Researcher: The target is a SpoVT-AbrB domain-containing protein.

Target sequence: MPQINKGGKYVFGWSPISRDLHIKIPDEIILEYDLLKEGKLILISGSKTSGGFVVSRLDLIKQSIMKGLLTDYPDIEDYSLPEGKCVKYKGRHYCWVKINTNGILKLPEETAECFDVKENDKLLSIRGSNIGFVLAVKGPIVESANNYDGIIEEYIC

Starting minibinder: MLSNIDFDSLSFEQFDELFSEYSSKGQADEFIARAIKSPSARAKIARAIKKYEAAGYDPPLFDEYLDLIKELEQ

In silico complex, binder last:
């Protein structure tokens, strides 16, 4: 996948949100972040600029500056918080969800409302930091992807 | 590479070029974690983060580092 802006982030592809709120994560991302290791993901609401949400997993959070989340919300750390239920930490919403061995996650309806995403939204997967990647619905990178002359792969459930 | 960078000697332009290089490889966290140890680099970190956010690259870890800079400068 190309870096579609000079000095910008690598783009993995599109993931349209399917019926019943299922999302296929590109295989390259699964490899890069070892994303299936825990069977569960940490989701983080996106910014006003990008919308959508950020995808991480617990071990990555623990090894980063983001570990303060777990001090405030130990029920995320042990997954005692109900799946998809959002808590607020420093201006963003956080939850956990399951991911299956085929790299497909399902957003509970309350989670989709929390992140303001819905069926048929096309999420653009963008390399983030060491701790996670972005599934963006809008913003400058999405605009560049829509104007990109080449092919950006779609990952459908 | 990161161990070889003298953050105290960098202009913002030089800092931003390195920041952009590491960020494009998904290594912004590692870069900032090393750079923030240099007090002279902290203003450059904050400036680069804001520039990157305006371009649509706004991972949540940037908020944590901006908060840490504020704490370190008290």
């Amino acid at each position: 996948m190309p870096q579609i802006n000079k000095g910008g982030k690598y783009v993995f592809g599109w993931s349209p949100i399917s019926r019943d709120l299922h999302i296929k994560i590109p295989d390259e991302i699964i490899l890069e972040y070892d994303l299936l290791k825990e069977g569960k993901l940490i989701l983080i609401s996106g910014s006003k600029t990008s919308g959508g949400f950020v995808v991480s997993r617990l071990d990555l959070i623990k090894q980063s500056i983001m570990k303060g989340l777990l001090t405030d919300y130990p029920d995320i750390e042990d997954y005692s918080l109900p799946e998809g239920k959002c808590v607020k930490y420093k201006g963003r919403h956080y939850c956990w969800v399951k991911i299956n061995t085929n790299g497909i996650l399902k957003l509970p309806e309350e989670t989709a409302e929390c992140f303001d995403v819905k069926e048929n939204d096309k999420l653009l997967s963008i390399r983030g930091s060491n701790i996670g990647f972005v599934l963006a619905v809008k913003g400058p990178i999405v605009e560049s992807a829509n104007n990109y002359d080449g092919i950006i792969e779609e990952y459908i459930c | 590479m990161l161990s070889n960078i003298d953050f105290d000697s960098l202009s913002f332009e030089q800092f931003d070029e390195l920041f952009s290089e590491y960020s494009s490889k998904g290594q912004a966290d590692e870069f900032i974690a090393r750079a923030i140890k240099s007090p002279s680099a902290r203003a450059k970190i904050a400036r680069a983060i804001k520039k990157y956010e305006a371009a649509g690259y706004d991972p949540p870890l940037f908020d944590e580092y901006l908060d840490l800079i504020k704490e370190l400068e008290q």

Modeller: All structures and changes in binding discussed here are computed, not measured.

Researcher: What does K25A+L68Q do? The binder's Lys25, in helix 1, grazes the target's Arg127, and its Leu68, in helix 4, rests against the target's Ile65.

Modeller: Predicted binding is about the same, so the starting design remains the current lead. Ala25 has no lasting contact, and Gln68 only brushes Ile65. Neither original side chain seems to contribute much.

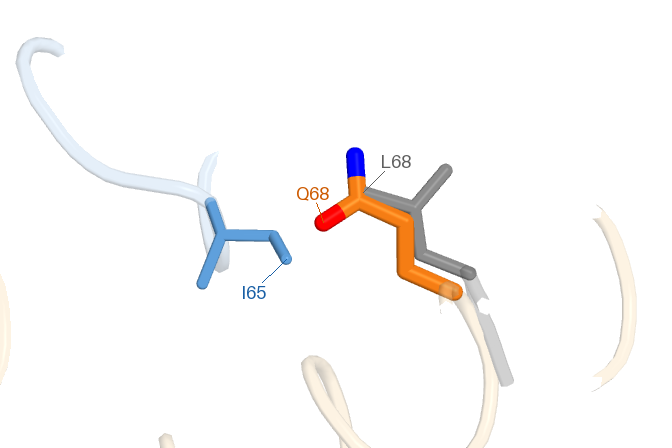
L68Q beside the target's Ile65, with the old side chain in gray, the new one in orange and target residues in blue. Each close-up shows one of several predicted models, with close polar atoms joined by dashes; some don't hold up in repeat predictions, and the text doesn't count them.

Researcher: And A55L+E64F? Ala55, in helix 3, skims the target's Pro140 and Ile141. Glu64, in helix 4, lies against the target's Ile65, Met66 and Lys90, forming a salt bridge with the lysine.

Modeller: This mutant is predicted to bind more tightly and becomes the current lead. Leu55 stays peripheral, while Phe64 keeps the glutamate's neighbours and adds the target's Tyr89. A ring may suit this largely hydrophobic patch better than a charge does, though the pair leaves the credit uncertain.

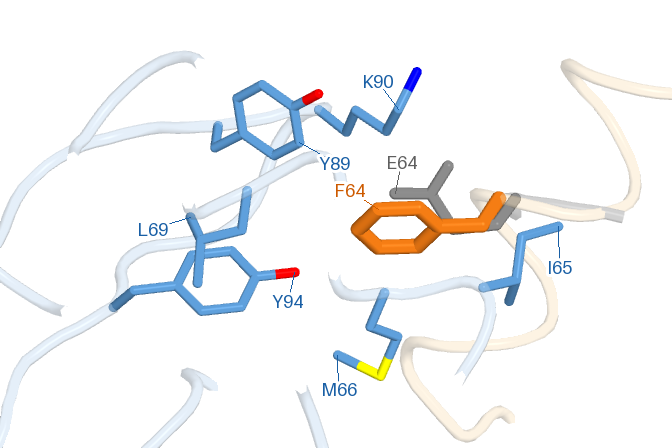
E64F among the target's Ile65, Met66, Tyr89 and Lys90.

Researcher: What about G26L+Y57Q, both in loops? Gly26 makes a backbone-to-backbone hydrogen bond with the target's Asn130. Tyr57 contacts the target's Lys9 and Gly128 and hydrogen-bonds to its Ser129 backbone.

Modeller: Predicted binding is far weaker, and the mutant is dropped. The binder cannot be placed reliably, so its new contacts are unknown. Leucine might crowd a close backbone approach, or glutamine might poorly replace the ring's broad surface.

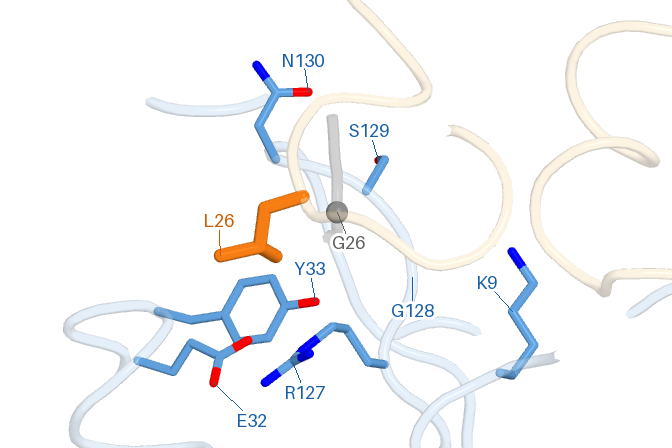
G26L near the target's Arg127, Gly128, Ser129 and Asn130.

Researcher: How does P59D fare? Pro59 sits in the loop before helix 4 and only grazes the target's Arg92.

Modeller: Predicted binding is much stronger, making this the current lead. Asp59 hydrogen-bonds to the target's Ser129. Nearby, the binder's Tyr57 regains contact with the target's Ile141, and farther off its Asp29 bonds to the target's Asn130, although Asp58 gives up some hydrogen bonds. Replacing the rigid proline may let the loop settle better while also supplying a polar partner.

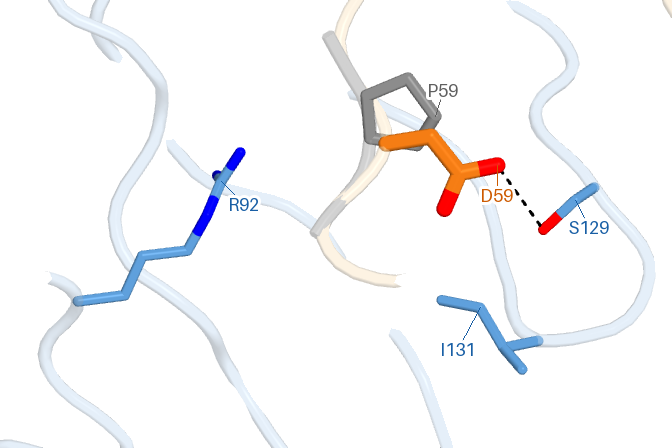
P59D with the target's Arg92, Ser129 and Ile131.

Researcher: What happens with F64S? Phe64 lies across the target's Ile65, Met66, Tyr89 and Lys90.

Modeller: The mutant is predicted to bind more weakly, so phenylalanine stays. Ser64 reaches only Ile65, and hydrogen bonds from the binder's Ser23 and Asp29 also disappear. This lone change suggests that the patch needs a side chain large enough to cover it.

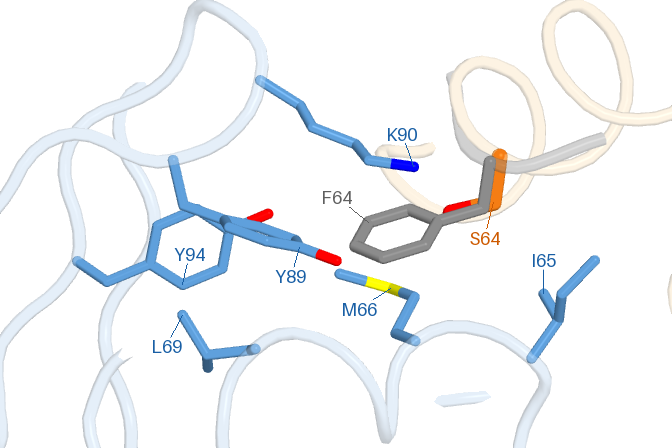
F64S facing the target's Ile65, Met66, Tyr89 and Lys90.

Researcher: And P60M? Pro60, early in helix 4, nestles among the target's Ile44, Val54, Met66 and Arg92.

Modeller: Predicted binding is far weaker, and the current lead stands. No dependable arrangement of the complex emerges. Methionine is hydrophobic too, so greasiness alone seems insufficient. Proline's compact ring probably fits the site and helps set the start of the helix.

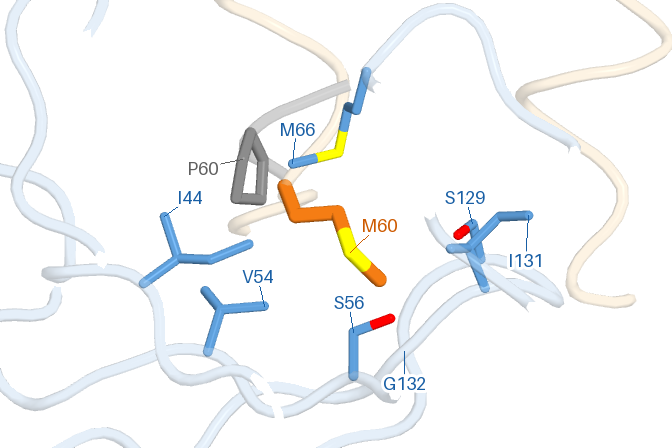
P60M with the target's Ile44, Val54 and Met66.

Researcher: What of D58N+D63E? Loop residue Asp58 touches the target's Ser47 and Val134 and hydrogen-bonds to the Ser47 backbone. Both it and Asp63, in helix 4, form salt bridges with the target's Arg92.

Modeller: The pair makes predicted binding weaker and is not kept. Glu63 preserves its salt bridge. Asn58 still touches Ser47 and hydrogen-bonds to the target's Ser50 and Arg92, but it is neutral. Losing that charge is a plausible cause, though the longer Glu63 could contribute.

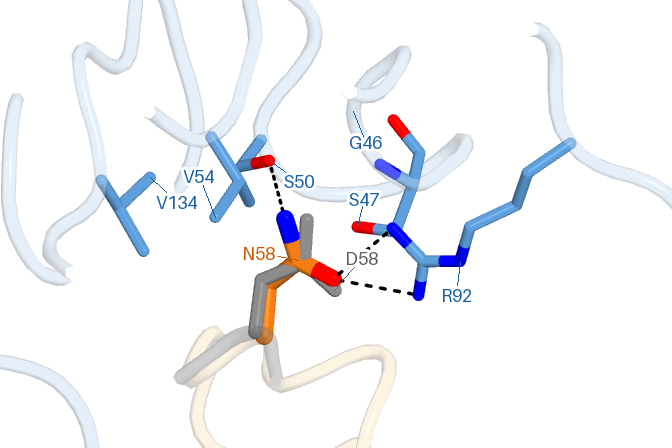
D58N near the target's Ser47, Ser50, Arg92 and Val134.

Researcher: Suppose D58Y alone replaces that aspartate, with its bonds to the target's Ser47 and Arg92?

Modeller: Predicted binding is weaker, so Asp58 stays. Tyr58 lies against the target's Gly46, Ser47, Val54 and Arg92, but the salt bridge and backbone hydrogen bond are gone, and the binder's Pro60 loses touch with Arg92. Added bulk apparently cannot make up for those polar interactions.

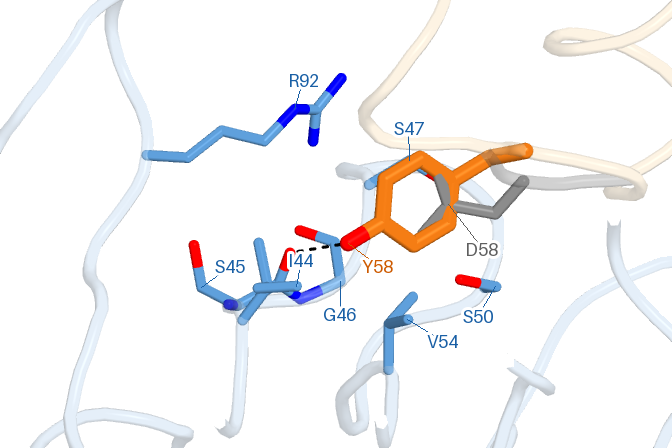
D58Y among the target's Gly46, Ser47, Val54 and Arg92.

Researcher: How about G56N+D58F? Gly56, in the same loop, skims the target's Thr49, Ser50, Pro140 and Ile141, while Asp58 links its Ser47 and Arg92.

Modeller: This one is predicted to bind much more weakly and is set aside. Asn56 meets the target's Thr49, Gly139 and Pro140. Phe58 touches Ser47 and Arg92 without the polar bonds, and Pro60 again loses Arg92. The missing carboxylate probably hurts, and replacing the flexible glycine may strain the loop as well.

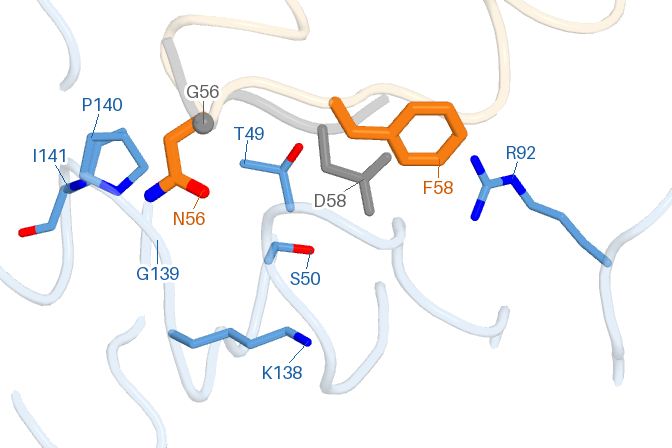
D58F and G56N with the target's Thr49, Ser50, Arg92 and Pro140.

Researcher: What comes of S24W+F64W? Ser24, in helix 1, lightly touches the target's Gln3, Gly7, Gly8, Lys9 and Arg127. Phe64 covers the target's Ile65, Met66, Tyr89 and Lys90.

Modeller: There is little difference in predicted binding, and the current lead holds. Trp24 makes only glancing contacts. Trp64 trades Lys90 for the target's Gly68 and Leu69 and hydrogen-bonds to its Tyr94. The patch seems to accept a larger ring, with no net benefit in this pairing.

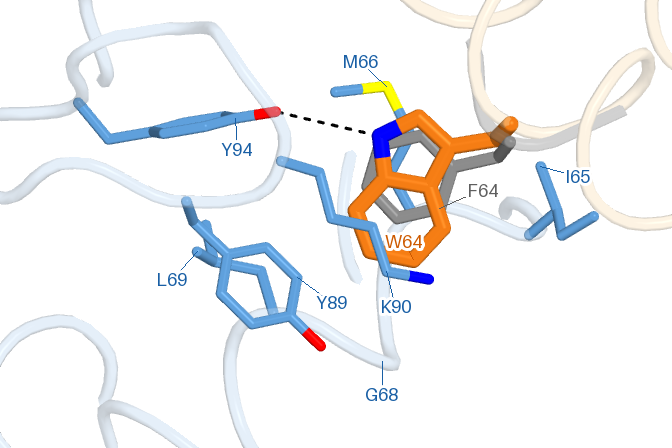
F64W against the target's Ile65, Met66, Leu69, Tyr89 and Tyr94.

Researcher: And S20L? Ser20, in helix 1, just brushes the target's Gly7.

Modeller: Predicted binding is essentially unchanged, so the change is not adopted. Leu20 finds no steady partner, and the binder's Asp29 loses its bond to the target's Asn130 at no evident cost. A hydrophobic side chain presumably offers little without a surface to bury against.

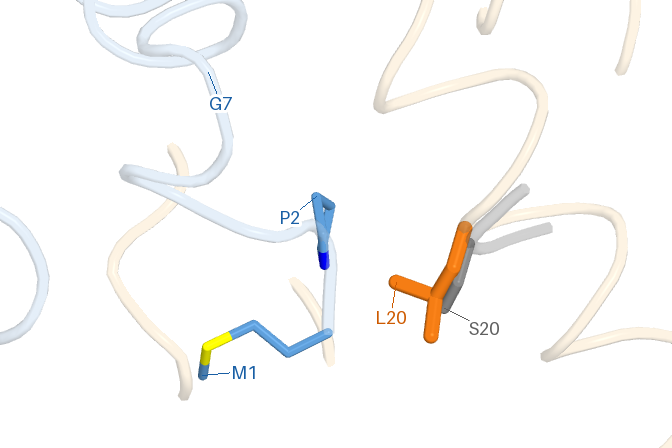
S20L near the target's Met1, Pro2 and Gly7.

Researcher: What does G26Q+L55Y give? Gly26 has its backbone bond to the target's Asn130, and Leu55 grazes the target's Pro140 and Ile141.

Modeller: It is predicted to bind more weakly and is discarded. Gln26 hydrogen-bonds to the target's Glu32 and leans on its Tyr33, but the Asn130 bond is lost. Tyr55 remains marginal. Glycine may allow a closer backbone approach, which would also fit G26L, though neither mutant isolates position 26.

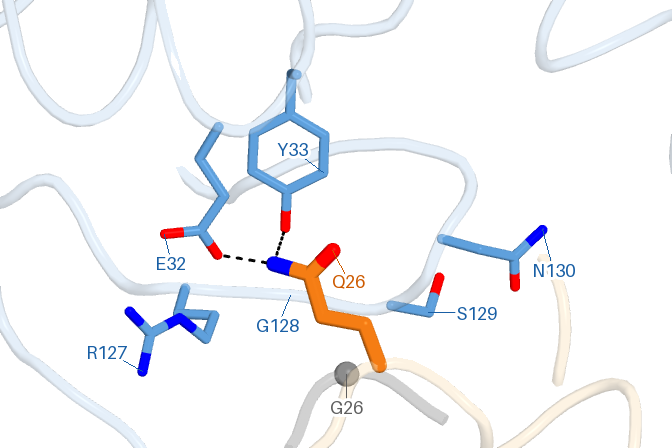
G26Q with the target's Glu32, Tyr33 and Asn130.

Researcher: How does L61S+F64Y turn out? Both helix 4 residues lie against the target's Ile65 and Met66, and Phe64 also reaches its Tyr89 and Lys90.

Modeller: Predicted binding is stronger, and this becomes the current lead. Tyr64 retains the ring's contacts and adds a hydrogen bond to the target's Tyr94, while Ser61 makes only faint contact. The binder's Asp29 moves from the target's Asn130 to its Ile65, bonding to the backbone. The new hydroxyl on the ring may help, but so may the room freed at position 61.

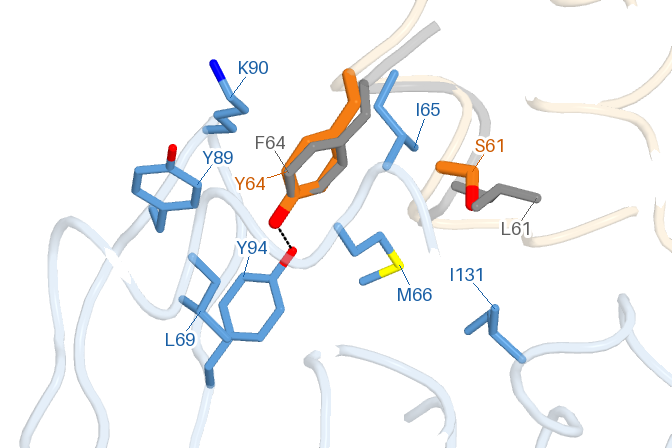
F64Y and L61S with the target's Ile65, Met66, Tyr89, Lys90 and Tyr94.

Researcher: What about L68Q by itself? Leu68 still rests against the target's Ile65.

Modeller: The mutant is predicted to bind about as tightly, and leucine is retained. Gln68 also lies against Ile65, while the binder's Tyr57 shifts from the target's Lys9 to its Met1 and Pro2. Position 68 appears to tolerate a polar side chain.

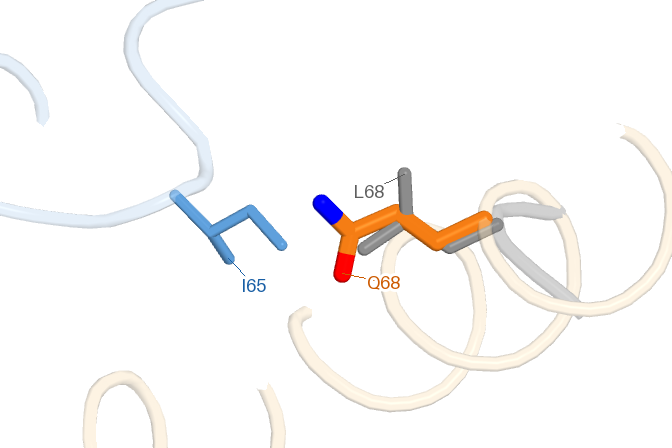
L68Q next to the target's Ile65.

Researcher: And P60Q+Y64H? Pro60 sits among the target's Ile44, Val54, Met66 and Arg92. Tyr64 covers the patch around the target's Ile65 and bonds to its Tyr94.

Modeller: Predicted binding is much weaker, so neither change is kept. The binder shifts on the target. Gln60 loses Val54, and His64 loses the target's Tyr89 and the Tyr94 bond. A flexible polar chain and a smaller, more polar ring probably suit these hydrophobic sites poorly, although their effects cannot be separated.

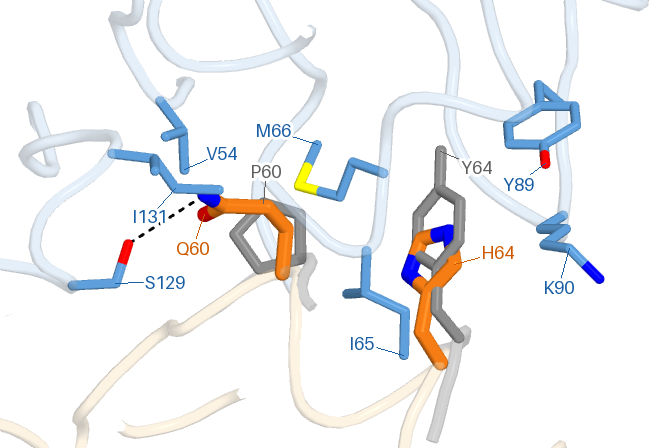
P60Q and Y64H with the target's Val54, Ile65, Met66 and Tyr89.

Researcher: What is the effect of D58R+Y64S? Asp58 touches the target's Ser47, Ser50 and Val134 and pairs with its Arg92, while Tyr64 spans the target's Ile65, Met66, Tyr89, Lys90 and Tyr94.

Modeller: This mutant is predicted to bind far more weakly, leaving the current lead in place. Arg58 has only a hydrogen bond from its backbone to Arg92, and Ser64 touches only Ile65. A positive charge beside Arg92 and an uncovered hydrophobic patch are both likely costs.

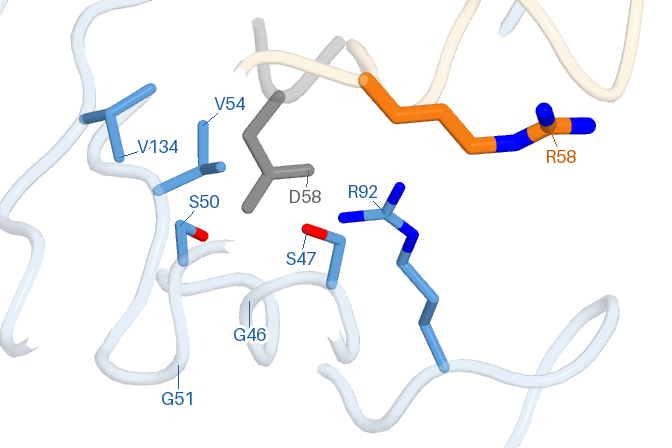
D58R near the target's Ser47, Ser50, Arg92 and Val134.

Researcher: What about Y57G+D59H? Tyr57 lies against the target's Lys9 and Ile141, and Asp59 now only brushes the target's Arg92 and Ser129.

Modeller: The result is far weaker predicted binding, and the pair is rejected. Gly57 scarcely reaches Ile141, His59 rests against Ser129, and the binder's Asp29 loses its hold on the target's Ile65. Removing the ring may be costly, as Y57Q hinted, but losing the negative charge at 59 could matter too.

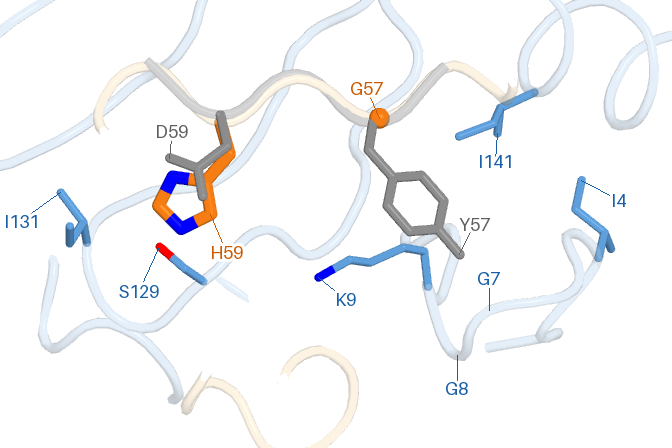
Y57G and D59H with the target's Lys9, Ser129 and Ile141.

Researcher: Which design comes out best overall?

Modeller: The one carrying A55L+P59D+L61S+E64Y relative to the start. It is predicted to bind far more tightly, with a confidently modelled interface.

Final sequence: MLSNIDFDSLSFEQFDELFSEYSSKGQADEFIARAIKSPSARAKIARAIKKYEALGYDDPSFDYYLDLIKELEQ

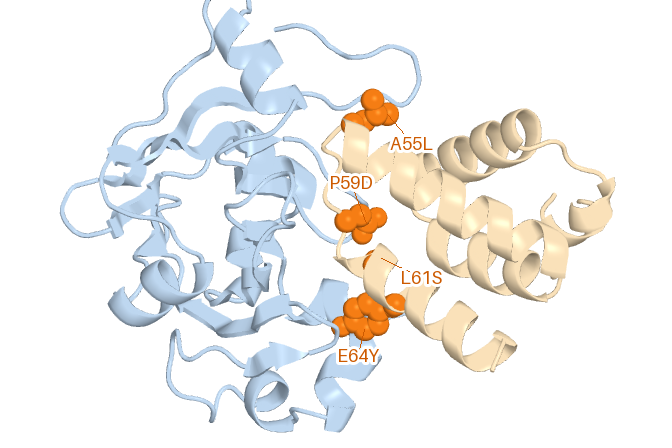
The final complex, with the target in pale blue, the binder in pale orange and side chains that differ from the start as orange spheres.

Researcher: So what does this target want from a binder?

Modeller: The predictions favor an interface built on the binder's loop from Gly56 to Asp59 and on helix 4. Position 58 needs a negative charge facing the target's Arg92, which the binder's Asp63 also engages. Aspartate does much better than proline at 59. Compact Pro60 suits the site formed by the target's Ile44, Val54 and Met66. Position 64 wants a large aromatic ring over the target's Ile65, Met66 and Tyr89, with tyrosine also bonding to its Tyr94. Tyr57 and the glycines at 26 and 56 look worth keeping, though that evidence comes only from paired changes.

The predictions argue against neutral or positive residues at 58, long flexible chains at 60 and small ones at 64. Added bulk at the binder's peripheral positions 20 and 24 shows no predicted benefit.